Design review of a nanobody against a hemerythrin-like domain-containing protein

The target is a hemerythrin-like domain-containing protein from a Gammaproteobacteria bacterium.

Target sequence: MPSLPFWTPRLSVGNALLDAQHITLLELSREMLRILADRPRNNEAIYVLLRDIAECYESHGELEEQVLALDGSAALYEHRRRAELIRTELREQLASAKENTTDRTALAAAVGAWIDHHIGELRSPLAGS

Starting nanobody, numbered sequentially along the chain: QVQLVESGGGLVQAGGSLRLSCAASGFTGRVFMEAWYRQAPGKEREWVAAIFLGGRITKYADSVKGRFTISRDNAKNTVYLQMNSLKPEDTAVYYCYVFSRDNYWGQGTQVTVSA

A model of the two together, with the target as the first chain:
């Protein structure tokens, strides 16, 4: 199982709304990893939480796009690219979860990777803050 | 129509307690997170506490751990912030926040902690 960071002020991007959504994504992802390790297997809980995670990523991406568009930043292109990669993987994992064919190891790895790519990117740009 | 109504703010002496309430109505989708934020004069709005998954998970900023407690009453669809051992640096406008399909803020309630 991948290990997820705990939110700290060092992860802040200086925007209260974006920070709230990062905390939300992080805690929903941590709960997903918990239920994927749980026994007995609970396919309904996996599907329901994954659907919530997908909706969170969609809403979060929309806010990030709005913030980046106001900044006029080249980062908007990279944001869209990364958001599309995560959205595509989420769609695939949602389909598997809906059909009760989830590969639990693969889903756990994907959840960890989504956070690493998203949170890791933010920490790299924050080096000069 | 979504509404968030904060109440419970006021003036209190250092070391005292206050309980903030946020009554929520009009939501038609899932609520992913409910939280309290605060904004002191001349400072950025900062996260204070959050509650997730219908109350099963709570998280706190380091500056308030052990002094503040976030909770919710699911029947009343109301989120609370119990603030104990208040300090002058807790003085701020406190905002209720809900992350659902969108971002929703209350109008804020003033908390003033005198020395």
């Amino acid at each position: 199982m991948p290990s997820l960071p705990f939110w700290t002020p060092r992860l802040s991007v200086g925007n209260a709304l974006l920070d709230a959504q990062h905390i939300t994504l992080l805690e929903l992802s941590r709960e997903m990893l918990r239920i994927l390790a749980d026994r007995p297997r609970n396919n309904e809980a996996i599907y329901v939480l994954l659907r919530d995670i997908a909706e969170c990523y969609e809403s979060h991406g929309e806010l990030e796009e709005q913030v980046l568009a106001l900044d006029g930043s080249a980062a908007l292109y990279e944001h869209r690219r990364r958001a599309e990669l995560i959205r595509t993987e989420l769609r695939e994992q949602l389909a598997s979860a809906k059909e009760n064919t989830t590969d639990r190891t693969a889903l756990a790895a994907a959840v960890g990777a989504w956070i690493d790519h998203h949170i890791g990117e933010l920490r790299s740009p924050l080096a000069g803050s | 129509q979504v509404q968030l109504v904060e109440s419970g703010g006021g003036l209190v002496q250092a070391g005292g307690s206050l309980r903030l309430s946020c009554a929520a109505s009009g939501f038609t989708g899932r609520v992913f997170m409910e939280a309290w934020y605060r904004q002191a004069p001349g400072k950025e709005r900062e996260w204070v506490a959050a509650i997730f998954l219908g109350g099963r998970i709570t998280k706190y900023a380091d500056s308030v751990k052990g002094r503040f407690t976030i909770s919710r009453d699911n029947a009343k669809n109301t989120v609370y912030l119990q603030m104990n051992s208040l300090k002058p640096e807790d003085t701020a406008v406190y905002y209720c926040y809900v992350f659902s399909r969108d971002n929703y803020w209350g109008q804020g309630t003033q908390v003033t902690v005198s020395a």

The structures and binding outcomes described here all come from computational prediction rather than measurement.

The first step is F32W+F52I, in CDR1 and CDR2, and the binder bearing it is predicted to stick to the target better than the starting design. Binder F32 lies against target D52, E55 and C56, while the larger W32 keeps the last two and reaches L28. At binder position 52, contact moves from target I23 and T24 to E27. The broader ring may cover the helical surface better, but neither edit can be credited alone. Both are carried forward.

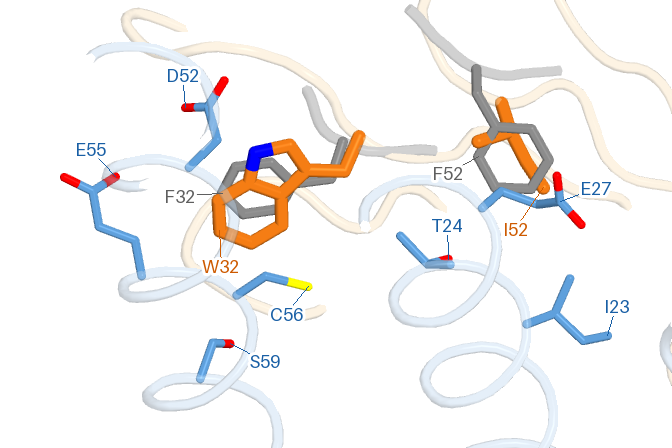
F32W+F52I near target I23, T24, E27, D52, E55 and C56, with old side chains gray, new ones orange and target residues blue. Here and below, any dashes link polar atoms that lie close in one sampled model; some don't hold up in repeat predictions, and the text doesn't count them.

With the best design so far as the baseline, F99W in CDR3 greatly raises predicted affinity. Tryptophan keeps the phenylalanine's contacts with target Q21, T24, C56 and S59, extends to H60 and adds a hydrogen bond to S59. Binder I52 also gains target T24, and binder Y97 gains target L17. This partly polar patch seems to suit a large ring that can donate a hydrogen bond. The edit is kept.

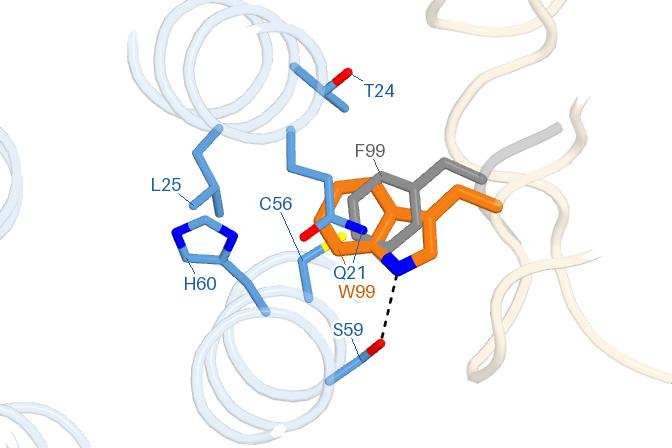
F99W among target Q21, T24, C56, S59 and H60.

Modeling suggests that with Y97D, in CDR3, the binder retains about the same affinity. The tyrosine rests on target L17 and hydrogen bonds to Q21, whereas aspartate only grazes L17. In the framework, binder Y37 loses its hydrogen bond to the target A16 backbone but picks up A20, and binder R45 meets A16. These gains may offset the losses. Y97 stays.

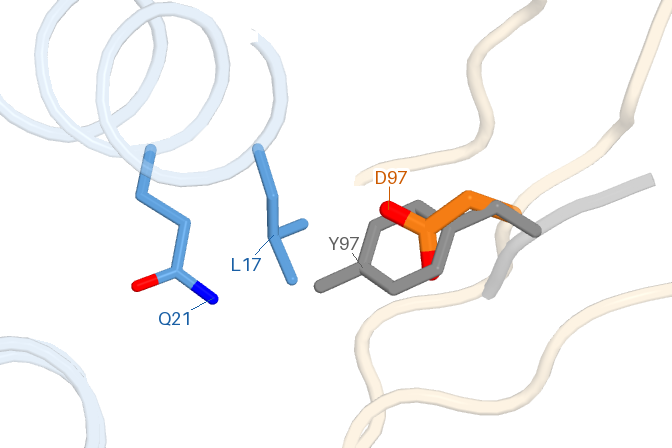
Y97D beside target L17 and Q21.

For D102N, also in CDR3, the predicted binding outlook is likely neutral. The aspartate only brushes target S59, and asparagine makes no lasting contact, so removing this peripheral charge appears to matter little. The edit is not adopted.

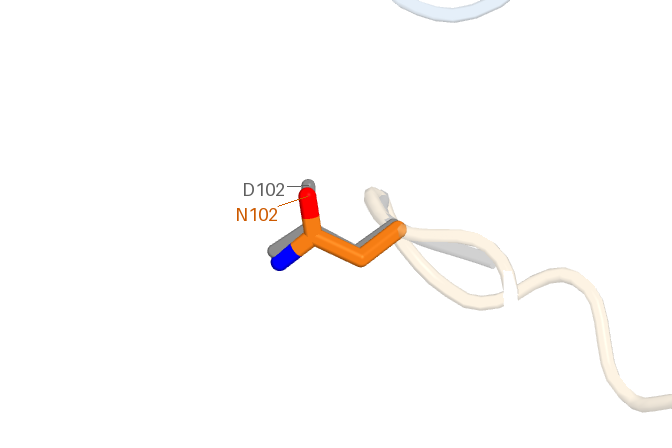
D102N, with no target residue near enough to be drawn.

Here is what the CDR3 pair Y97F+R101H is predicted to do: it leaves affinity about unchanged. Binder F97 still covers target L17 but lacks the hydroxyl that bonds to Q21. Binder H101 gives up a salt bridge with target E55 while keeping the backbone hydrogen bond to S59. Neither lost interaction looks essential, and neither edit is carried forward.

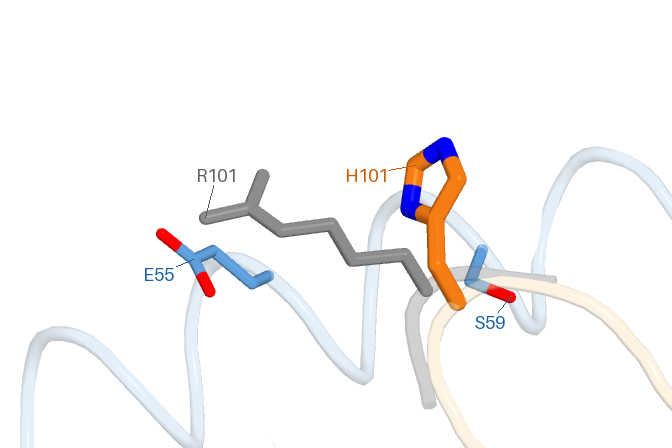
R101H near target E55 and S59.

The binder bearing N103K, in CDR3, is predicted to stick far worse than the best design so far. Asparagine hydrogen bonds to target Q21, but the longer lysine loses that bond and merely skims S59. Contacts shift elsewhere too, with binder Y37 leaving target A16, binder M33 leaving target T24, and binder R30 gaining a salt bridge to target E31. The short amide may help hold the binder in register. N103 stays.

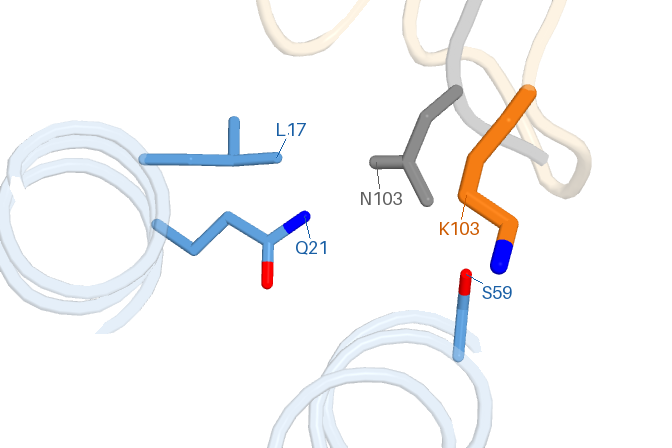
N103K near target L17, Q21 and S59.

Against the same baseline, R101H alone keeps predicted affinity about level. Again the salt bridge to target E55 goes and the backbone hydrogen bond to target S59 survives. That bond does not appear to need arginine, which may explain the tolerance. The binder keeps R101.

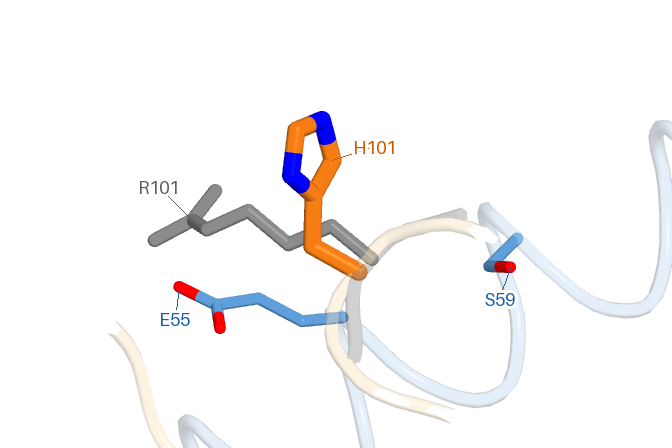
R101H beside target E55 and S59.

Modeling suggests that with R30Y, in CDR1, the binder loses a great deal of affinity. Arginine both lies against target D52 and forms a salt bridge with it. Tyrosine still touches D52 but cannot pair with its negative charge, so the charge is probably what matters here. The edit is dropped.

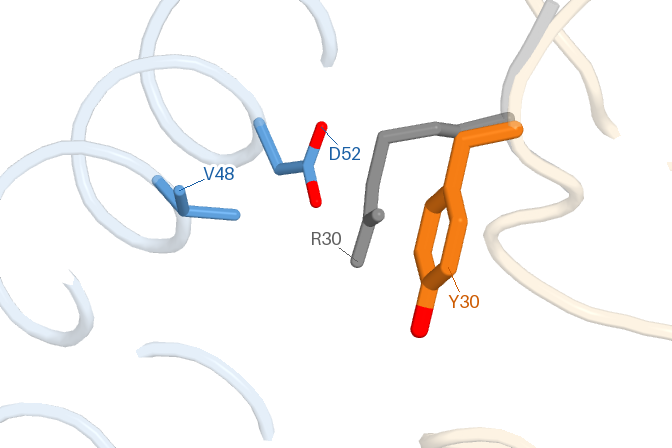
R30Y near target V48 and D52.

For W32Y, in CDR1, the predicted binding outlook is likely negative. In the best design so far, the tryptophan spreads over target E55, C56 and S59. Tyrosine sits on target D52 and C56 and hydrogen bonds to E55, while binder M33 and Y37 lose target T24 and A16, respectively. The new bond apparently does not make up for the smaller ring. W32 stays.

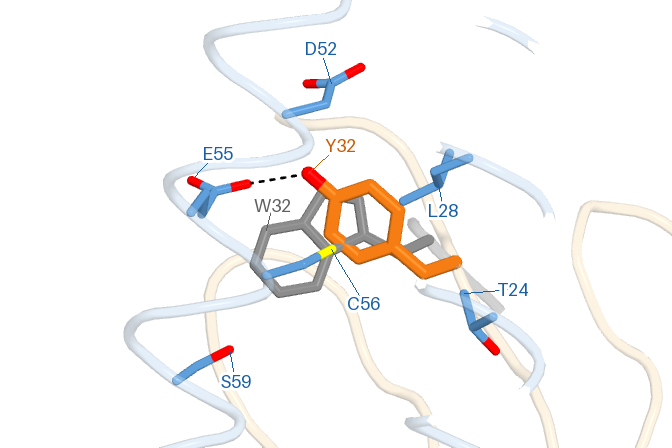
W32Y among target D52, E55, C56 and S59.

What I57L in CDR2 does to this binder is lower its predicted affinity. Isoleucine rests against target E27, whereas leucine makes only glancing contact with I23 and E27. Binder R30, M33 and Y37 also lose interactions with target D52, T24 and A16, respectively. The two side chains are the same size, so the position of the branch is the likely cause. The edit is set aside.

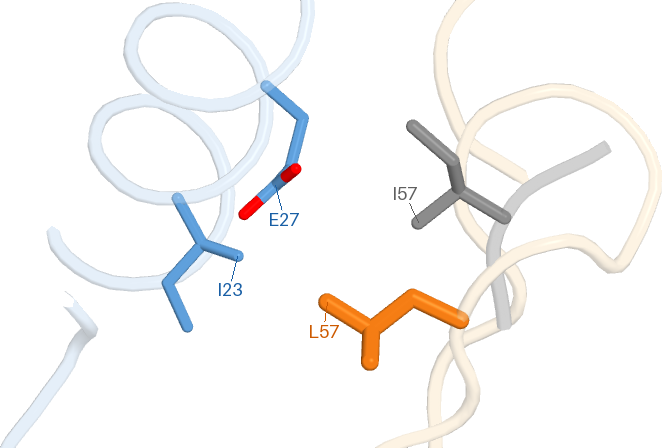
I57L beside target I23 and E27.

The binder bearing I52R, in CDR2, is expected to hold the target far less well than the best design so far. Isoleucine fits against target T24 and E27. With arginine, the binder cannot be placed reliably, so there are no new contacts to interpret. A long, charged side chain may be hard to accommodate here despite the nearby acid. I52 stays.

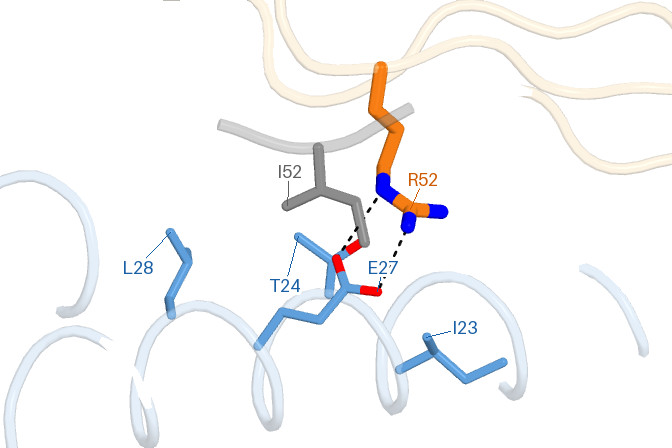
I52R near target I23, T24, E27 and L28.

Relative to the best design so far, M33N in CDR1 sharply lowers predicted affinity. Methionine spans target A20 and T24. Asparagine touches and hydrogen bonds to T24 but gives up A20. Binder Y37 also comes off target A16, and binder R30 ends up near the like-charged target R51. The small methyl groups of this patch seem better served by a flexible, nonpolar chain. M33 stays.

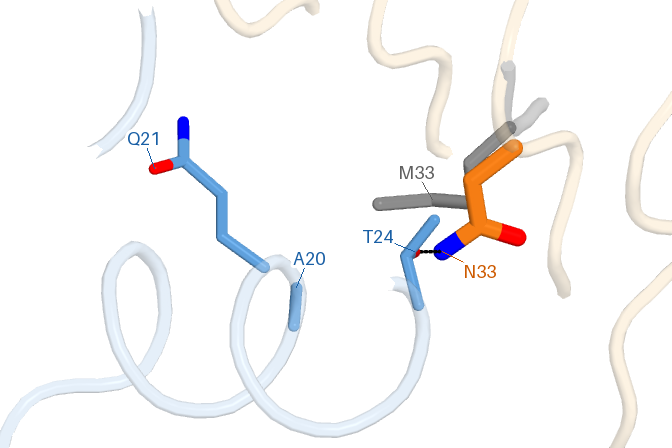
M33N beside target A20, Q21 and T24.

Modeling suggests that with N103L the binder loses affinity. Leucine is close to asparagine in size but cannot make its hydrogen bond to target Q21, and it only grazes target L17, Q21 and L63. Binder Y97 loses its own bond to Q21, and binder D102 comes near the similarly acidic target E62. Together with the lysine result, this points to a need for the amide's hydrogen bond. The edit is dropped.

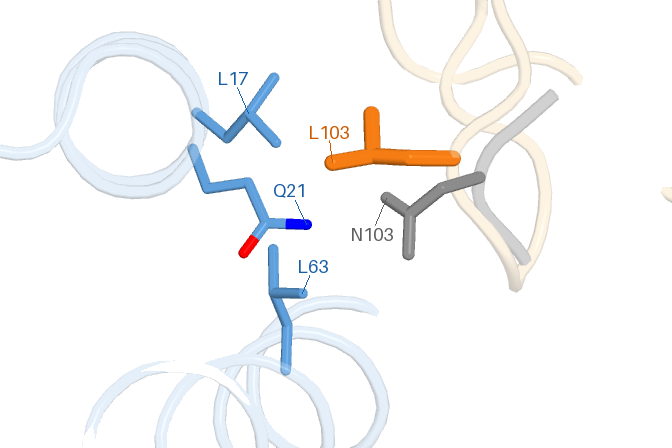
N103L near target L17, Q21 and L63.

For L53V, in CDR2, the predicted binding outlook is strongly negative. Leucine reaches both target L28 and E31, while the shorter valine retains only L28. Both are hydrophobic, so reach or shape is probably the difference. L53 stays.

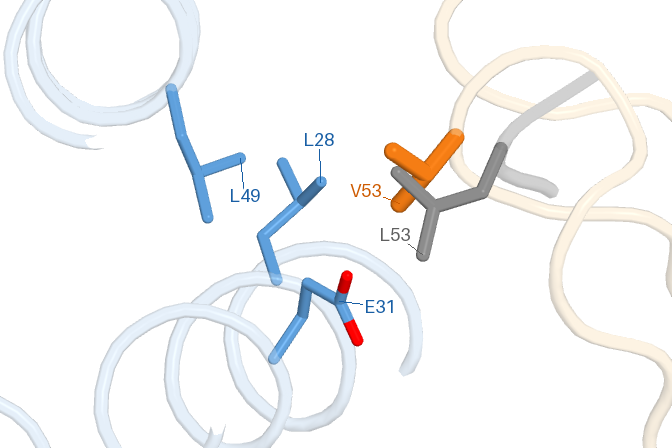
L53V near target L28, E31 and L49.

Here is what Y97W+D102K, in CDR3, is predicted to do: it lowers affinity greatly. Beforehand, binder Y97 contacts target L17 and Q21, and binder D102 hardly reaches target S59. Afterward, no dependable bound arrangement emerges, so contacts cannot explain the result. The added bulk, the charge reversal or both could be responsible. Neither edit is kept.

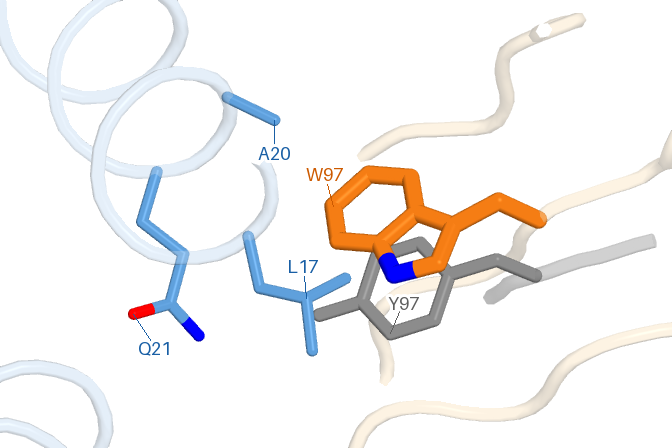
Y97W beside target L17, A20 and Q21.

The binder bearing I52H is predicted to stick about as well as the best design so far. Histidine trades the isoleucine's packing against target T24 and E27 for contact with A20 and I23 and a hydrogen bond to T24. Binder W32 gains target T24 and a hydrogen bond to target D52, while binder M33 and Y37 lose target T24 and A16. The changes seem to balance, and I52 stays.

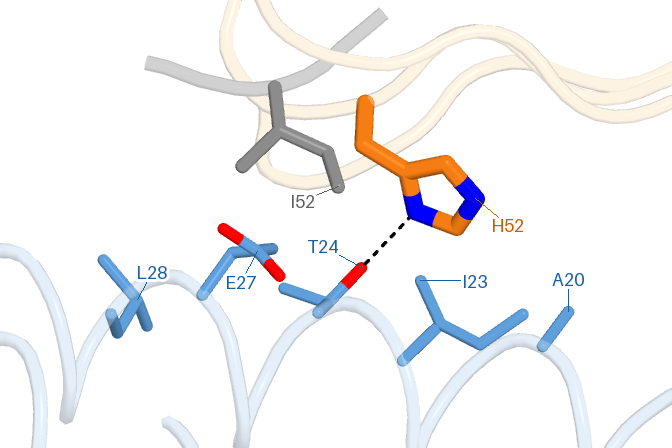
I52H among target A20, I23, T24 and E27.

With the best design so far as the baseline, I57V in CDR2 raises predicted affinity. Valine lies against target E27 just as isoleucine does, so the contacts do not explain the gain. Unlike leucine, it keeps the branch next to the backbone, and it may offer the same shape with less crowding. The edit is carried forward.

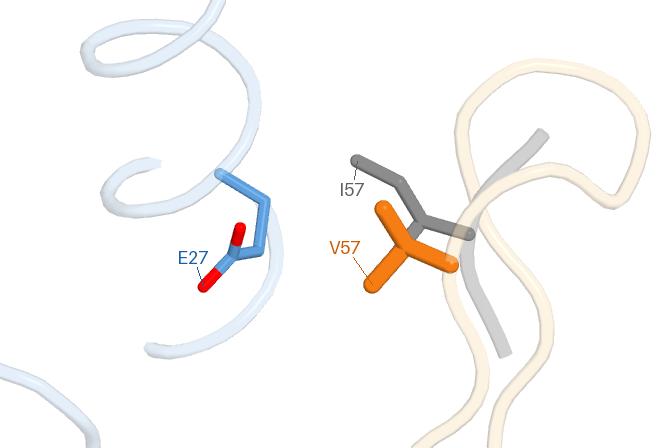
I57V beside target E27.

Modeling suggests that with W32Y+I52F the binder, now carrying V57, loses much of its affinity. Binder W32 covers target D52, E55, C56 and S59, whereas tyrosine leaves S59 and swaps packing against E55 for a hydrogen bond. Binder F52 keeps target I23 and T24 but loses E27. W32Y is unfavorable alone in the earlier design and probably contributes, while the share of I52F is not isolated. Neither edit is kept.

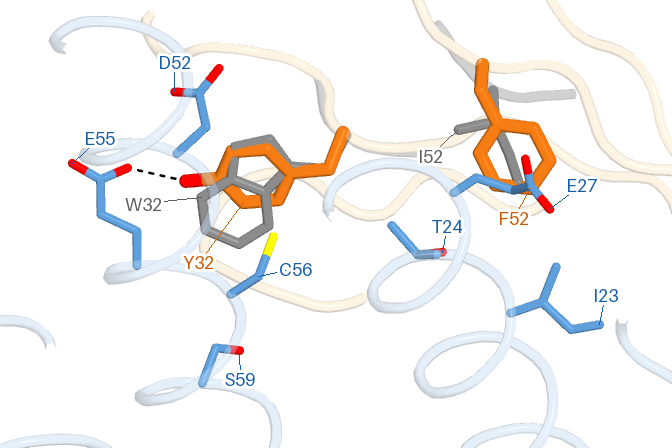
W32Y+I52F near target I23, T24, E27, D52, E55, C56 and S59.

The best design overall is F32W+F52I+I57V+F99W, which has a confidently modeled interface and is predicted to bind far better than the starting nanobody.

Final sequence: QVQLVESGGGLVQAGGSLRLSCAASGFTGRVWMEAWYRQAPGKEREWVAAIILGGRVTKYADSVKGRFTISRDNAKNTVYLQMNSLKPEDTAVYYCYVWSRDNYWGQGTQVTVSA

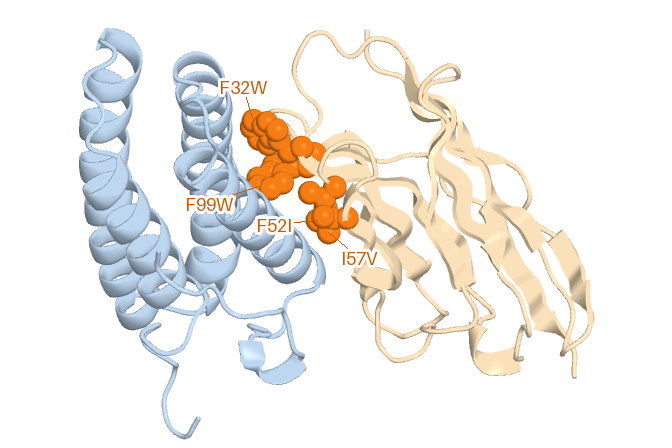
The whole final complex, with the target pale blue, the binder pale orange and the side chains that differ from the start as orange spheres.

Against this target, the predictions favor broad rings on the helical surface around target C56 and S59. The clearest case is tryptophan at binder position 99, followed by tryptophan at 32. They also favor binder R30 as a positive partner for target D52, and binder N103 as a short hydrogen-bonding partner for target Q21. Nonpolar side chains with enough reach suit binder 33 and 53, namely methionine over target A20 and T24 and leucine over target L28 and E31. Beside target E27, valine is preferred at binder 57, and isoleucine or histidine serves at binder 52.

The predictions disfavor shortening binder M33 or L53, and they disfavor tyrosine at binder 30 or 32, arginine at 52, leucine at 57, and lysine or leucine at 103. Binder positions 97, 101 and 102 tolerate several substitutions without gain, though not Y97W+D102K. A new hydrogen bond is favored when existing packing is preserved, as with F99W, and brings no predicted benefit where packing is given up for it.